# Editing a minibinder against a DUF6036 protein

The target is a DUF6036 domain-containing protein from Lentisphaerota, and the sequence shown may be a single domain of it. The binding site consists of a beta strand and nearby loops, with a mix of hydrophobic, polar and acidic side chains.

Target sequence: MEELLKKLNDAGVRYVVIGGQAMLQEGMPRFTLDWDLFIPPFDQANFDKLNAALANELDMSVEPLDVQTGDGFVQTFQTSGGILQFHLSPPGLPKFSTVEARAVVHEFHGVPVKYLCLDDLLSSKLAVERDKDSDDILFLTIKKQSQQNG

Starting binder, 93 residues: RVVRFVASKRTARIVMARGEDIRVTLSSSDVERNFERLERAVKAHREEFRRNRLFIRLKIARGKIFAFVEDPDGKKHVFPLGPGSTLLIEPLD

Folding the sequences together gives this model.
Amino acid sequence: MEELLKKLNDAGVRYVVIGGQAMLQEGMPRFTLDWDLFIPPFDQANFDKLNAALANELDMSVEPLDVQTGDGFVQTFQTSGGILQFHLSPPGLPKFSTVEARAVVHEFHGVPVKYLCLDDLLSSKLAVERDKDSDDILFLTIKKQSQQNG
Amino acid sequence: RVVRFVASKRTARIVMARGEDIRVTLSSSDVERNFERLERAVKAHREEFRRNRLFIRLKIARGKIFAFVEDPDGKKHVFPLGPGSTLLIEPLD
Repeated sequence: MEELLKKLNDAGVRYVVIGGQAMLQEGMPRFTLDWDLFIPPFDQANFDKLNAALANELDMSVEPLDVQTGDGFVQTFQTSGGILQFHLSPPGLPKFSTVEARAVVHEFHGVPVKYLCLDDLLSSKLAVERDKDSDDILFLTIKKQSQQNG
Repeated sequence: RVVRFVASKRTARIVMARGEDIRVTLSSSDVERNFERLERAVKAHREEFRRNRLFIRLKIARGKIFAFVEDPDGKKHVFPLGPGSTLLIEPLD
């Protein structure tokens, strides 16, 4: 996966890592090979860069969808680095530019990657509120309180 | 229940618990003809998809075909399908 993320970074593709990999980065253990990437839904130039950078990995193009048609739908691809899932309208998050401005950079195997900040990650989990998300919500709530008190 | 793309560059693969293999290749350059073929195949297997709690809806947008799929866990997937693409729906076994 680090090779694919490096290709995206080198091509100047804008994305923020959300979901399970963001939870792992915050310290909540889980096994997942899925990578959830939030990308700007209305930036055609970014779609073009993304599709060009991953042309040898993706079997089909990542496509812009209007908000009504694509609401909550994820474009899922099998790659050499695992499953990539592209989100245009992830629940519980503000517009991409706001998420990107708040994002936190961490290294993944030496590759700098933007992840959801703690607040936005918690908001995304609260908006979904599935039974399996209860532990994640509790973990993030405690971590947020710990940071505010320290 | 994980939706996967197979080694073919143009195949959208959906795995369901049981049923018959469904393979539709978009062999025409005409998007409306490809859509008609897909819609006919999906309609013909609607009851089987319902039993697998698999919901498939087709739409044309921007000259391309999109397959919108909800899996049994309620996860929503969308597959853009162009000329030469194949939609493959097969049982787990």

None of these binders has been made or assayed, so all structures and outcomes are computed predictions. Each round edits the parent sequence, the best binder so far, and is ranked against it. Edits carry forward only when the variant ranks higher.

## Round 1: R62L

R62L ranks lower than the parent sequence. Arg62, in a binder loop, rests against target Pro64 and hydrogen-bonds to its backbone. The variant has no reliable placement on the target, so its contacts are unknown, but leucine's side chain cannot supply that bond, which may explain the drop.

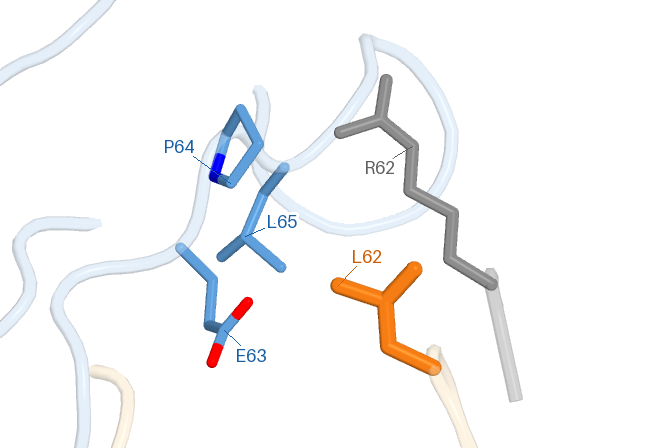
R62L is shown with the old side chain in gray, the new one in orange, and target Glu63, Pro64 and Leu65 in blue. These views use one predicted model apiece and draw its polar contacts as dashes; the description keeps to bonds found in a majority of the models.

## Round 2: V78T

With V78T, the design ranks lower. Binder Val78, on strand 6, touches target Leu65, Phe73 and Gln75, while its backbone pairs with target Val74. Threonine has a similar shape, yet the modelled complex becomes uncertain. Its hydroxyl is probably unwelcome in this largely hydrophobic patch.

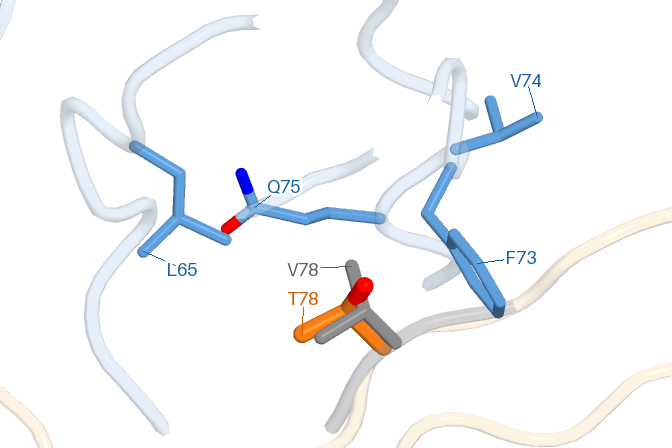
V78T appears with target Leu65, Phe73, Val74 and Gln75.

## Round 3: F5R+V6A+A7V

F5R+V6A+A7V, all on binder strand 1, ranks lower. Binder Phe5 grazes target Thr76, binder Ala7 grazes target Asp59, and binder Val6 has no consistent partner. The variant cannot be placed with confidence, and these light contacts do not identify a culprit.

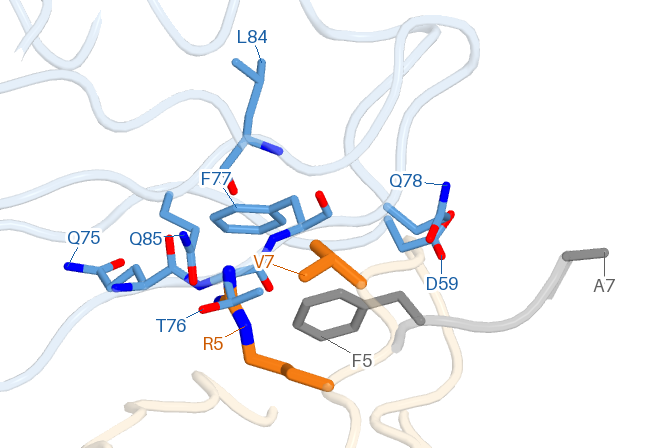
A7V and F5R are overlaid on the parent sequence's pose, near target Asp59, Thr76, Phe77 and Gln78.

## Round 4: R10Q+F68I+E70T

The combination R10Q+F68I+E70T ranks lower. On strand 5, binder Phe68 lies against target Thr69 and Phe73, whereas binder Glu70 makes no lasting contact. The binder's loop residue Arg10 only brushes target Asp59. Lost aromatic packing could explain why no clear complex emerges, though F68I is not tried alone.

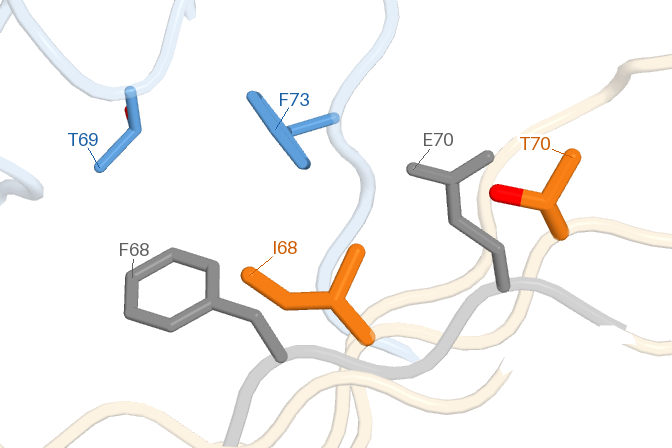
F68I and E70T are drawn with target Thr69 and Phe73.

## Round 5: V6D

V6D ranks lower. Binder Val6 has no persistent target contact in the parent sequence, and the variant's position is unresolved, so contacts offer no explanation. Aspartate generally suits beta strands poorly and might disturb strand 1.

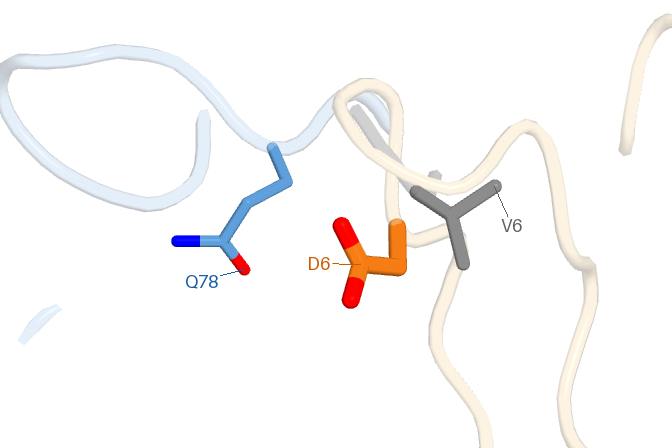
V6D is shown with target Gln78.

## Round 6: A7V+K9E+K75L

Together, A7V+K9E+K75L rank lower. Binder Ala7 and the loop residue Lys9 skim target Asp59, and binder Lys75 on strand 6 hydrogen-bonds to target Gln85. No dependable arrangement is found for the variant. Crowding by valine, repulsion between acids or the lost bond could each contribute.

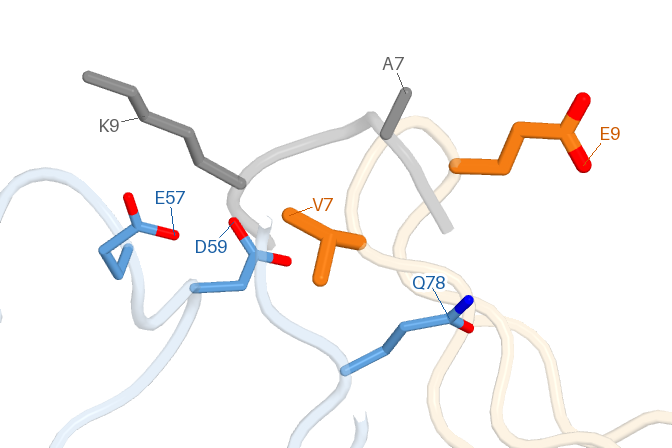
A7V and K9E appear with target Glu57, Asp59 and Gln78.

## Round 7: F79L

The F79L variant ranks lower. Binder Phe79, on strand 6, has only marginal contact with target Thr76, too little to explain why leucine leaves the binding geometry uncertain.

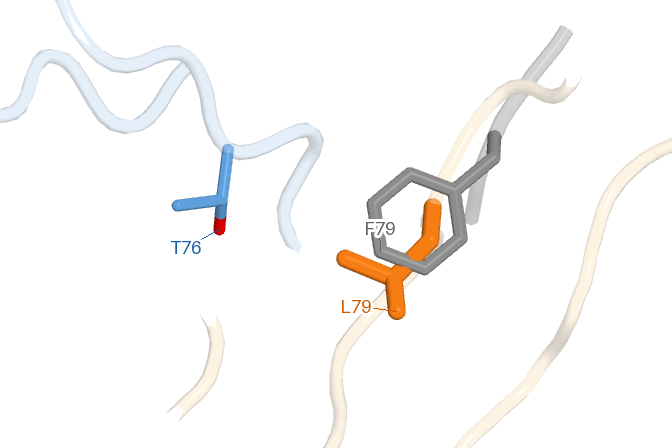
F79L is drawn beside target Thr76.

## Round 8: H77W

H77W gives a design that ranks lower. Binder His77, on strand 6, hydrogen-bonds to target Thr76, whereas tryptophan yields no convincing fit. The larger ring may be unable to reproduce that bond in the space available.

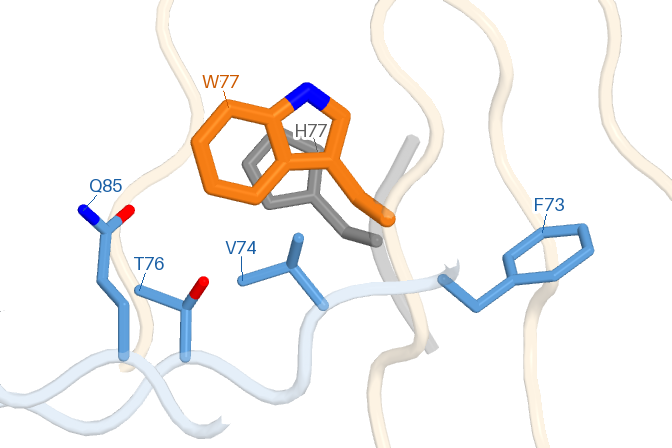
H77W is shown among target Phe73, Val74, Thr76 and Gln85.

## Round 9: F5Y+A12L+K76V

F5Y+A12L+K76V ranks lower. Of the binder residues replaced, only Lys76 on strand 6 is well engaged, lying along target Gly72 and Phe73 and pairing backbones with target Val74. Valine may lack the reach for that packing, but with three edits and an ill-defined complex, the cause stays open.

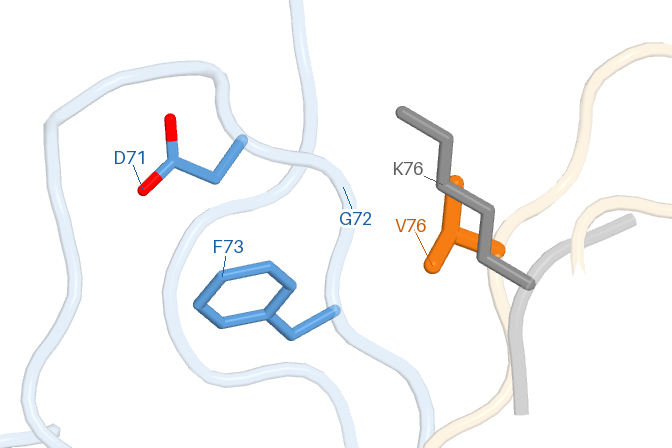
K76V appears with target Asp71, Gly72 and Phe73.

## Round 10: A12S

After A12S, the binder ranks lower. Its Ala12, on strand 2, has no regular contact with the target. The interface does not explain why adding a hydroxyl here makes the placement unreliable.

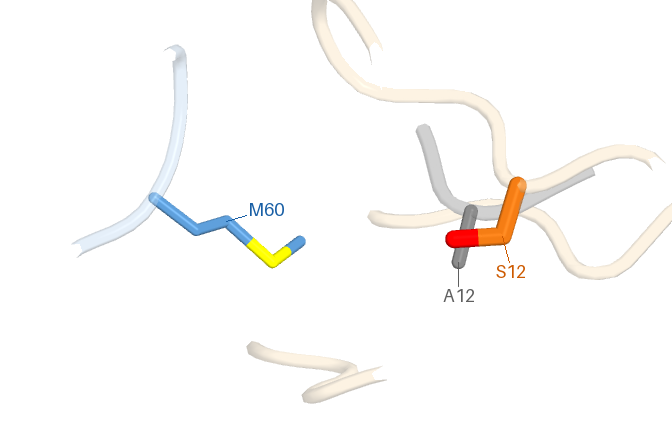
A12S is drawn with target Met60.

## Round 11: F5Q+K64Y+E70I

The variant F5Q+K64Y+E70I ranks lower. Binder Lys64, on strand 5, leans on target Glu63 and forms a salt bridge with it, while binder Phe5 and Glu70 make little or no contact. Losing the charge pair may be why the variant settles nowhere clearly, although the other edits could also matter.

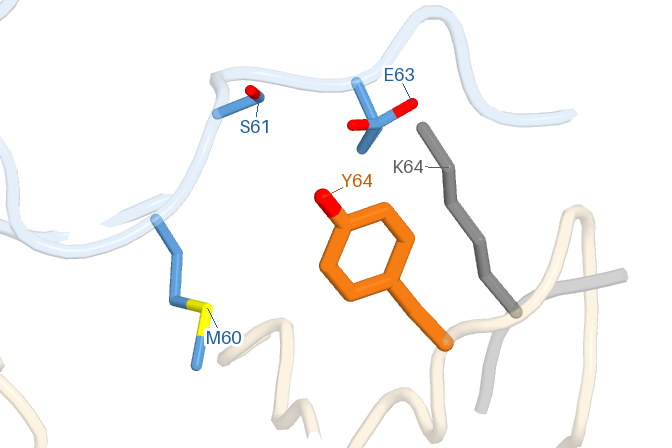
K64Y is shown with target Met60, Ser61 and Glu63.

## Round 12: P80Q

P80Q ranks lower. Binder Pro80, on strand 6, sits against target Glu63. Glutamine gives no trustworthy model of the complex, perhaps because a longer, polar side chain fits poorly where the compact ring sits.

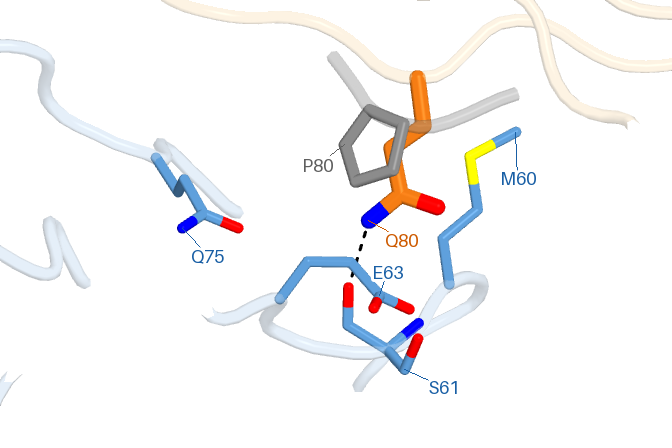
P80Q appears with target Met60, Ser61, Glu63 and Gln75.

## Round 13: P80D

With P80D, the design again ranks lower. Aspartate would replace proline's contact with a negative charge beside target Glu63. Repulsion is plausible, but the variant's position is too uncertain to show it.

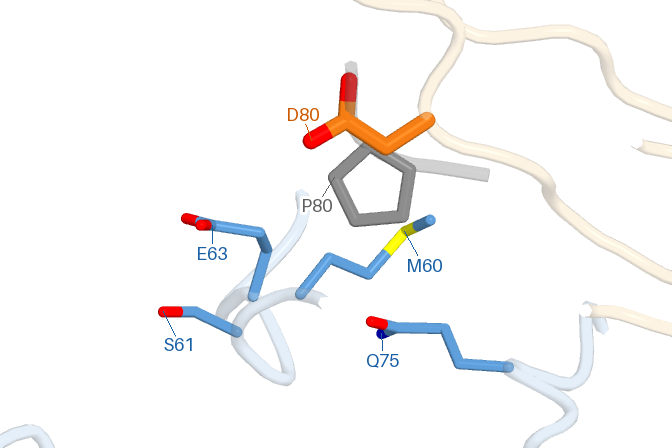
P80D is drawn with target Met60, Ser61, Glu63 and Gln75.

## Round 14: P80R

P80R also ranks lower. Arginine could in principle pair with target Glu63, yet no well-defined complex results. Since neutral, acidic and basic replacements all fall short, size or polarity may matter more here than the sign of the charge.

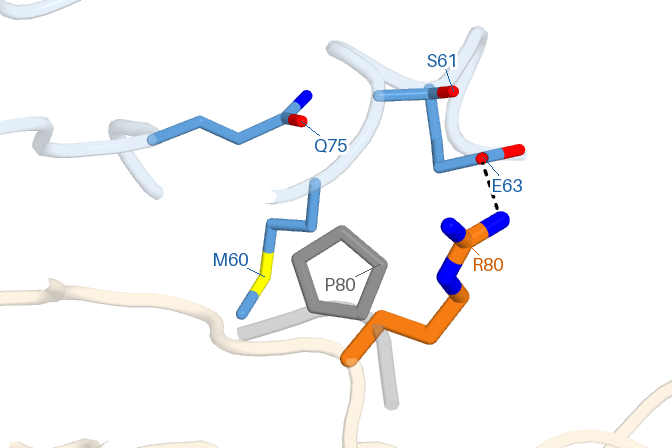
P80R is shown with target Met60, Ser61, Glu63 and Gln75.

## Round 15: S8R+E70R+P80A

S8R+E70R+P80A ranks far higher and becomes the parent sequence. On strand 1, binder Ser8 only grazes target Asp59, whereas the new Arg8 lies against target Gln78. Binder Ala80 keeps the contact with target Glu63, consistent with a preference for a compact, nonpolar residue. Binder Arg70, like the glutamate before it, has no stable partner.

Elsewhere, binder Ala7 now meets target Met60 and binder Lys64 hydrogen-bonds to target Ser61, while binder Lys59 loses its bond to target Thr69. Strand 1 seems to engage more closely, and the added positive charge may suit this acidic site. No single edit can be given the credit.

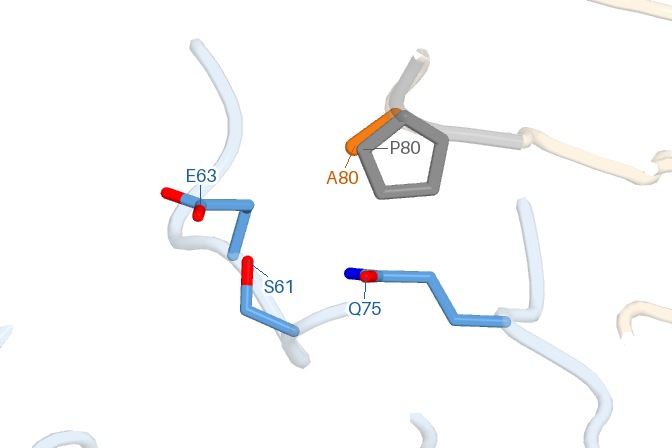
P80A appears with target Ser61, Glu63 and Gln75.

## Round 16: V78A

V78A ranks higher than the new parent sequence and is carried forward. Binder Ala78 gives up contact with target Gln75 but still touches target Leu65 and Phe73 and keeps the backbone bond to target Val74.

Binder Phe68 now reaches target Leu65, and binder Lys59 regains its bond to target Thr69. Hydrogen bonds from binder Lys64 to target Ser61 and from binder Lys75 to target Gln85 disappear. Alanine may let the surfaces settle together while keeping the patch nonpolar, as threonine would not, although those two edits are tried in different backgrounds.

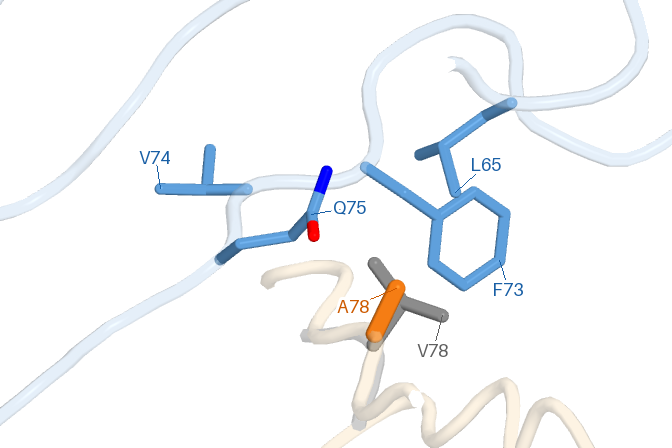
V78A is drawn with target Leu65, Phe73, Val74 and Gln75.

## Round 17: K9G

The K9G variant ranks far lower. Binder Lys9 makes only glancing contact with target Asp59, and with glycine the binder cannot be positioned reliably. That contact hardly explains so large a fall. Extra loop flexibility or the loss of a positive charge near the acid may contribute.

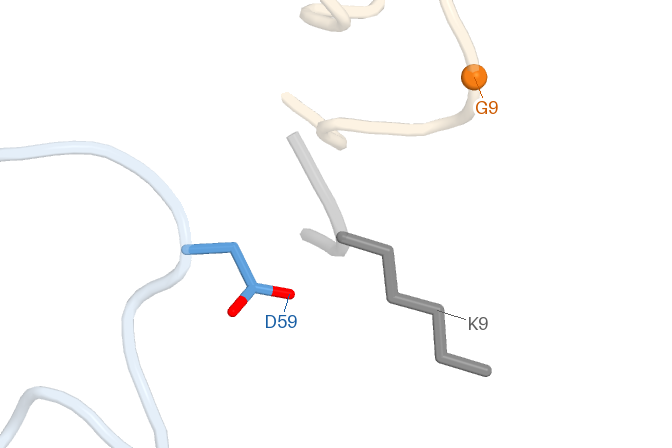
K9G is overlaid on the parent sequence's pose, beside target Asp59.

## The final design: S8R+E70R+V78A+P80A

The best design is the one from round 16. It ranks far higher than the start, and its interface is predicted with confidence.

Final sequence: RVVRFVARKRTARIVMARGEDIRVTLSSSDVERNFERLERAVKAHREEFRRNRLFIRLKIARGKIFAFVRDPDGKKHAFALGPGSTLLIEPLD

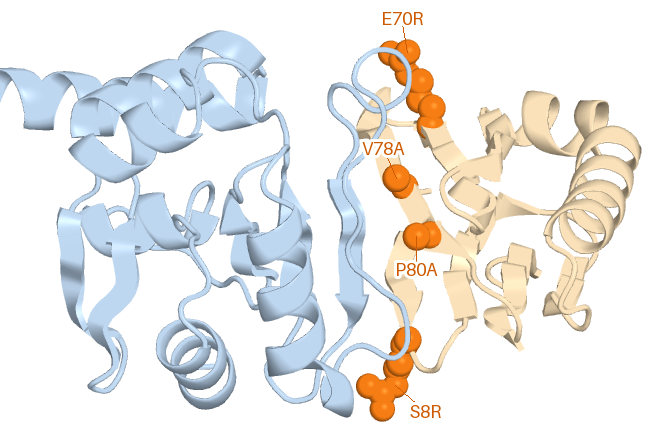
The final complex shows the target in pale blue and the binder in pale orange, with side chains that differ from the start as orange spheres.

## What this target wants from a binder

The predictions favor backbone pairing with the target's strand: binder Lys76 and Ala78 bond to target Val74, and binder Ala7 to target Thr76 and Gln78. Beside this pairing, the target's Leu65 and Phe73 patch suits nonpolar cover, supplied by the binder's aromatic Phe66 and Phe68 and its small Ala78. Binder position 80 appears best kept compact and nonpolar.

Long, basic side chains make many of the other modelled contacts. Binder Arg62 forms a salt bridge with target Glu63 and bonds to the backbone of target Pro64. Binder Lys64, Lys59, Arg8 and Arg10 meet target Glu63, Thr69, Gln78 and Asp59, respectively. Positive charge may not suit every spot, since binder Lys75 ends up near target Arg130.

In the binder, the predictions disfavor threonine at 78, larger polar or charged residues at 80, leucine at 62, tryptophan at 77 and especially glycine at 9. They also favor keeping binder Val6, Ala12 and Phe79 over the replacements tried, so a residue with little target contact is not necessarily free to change.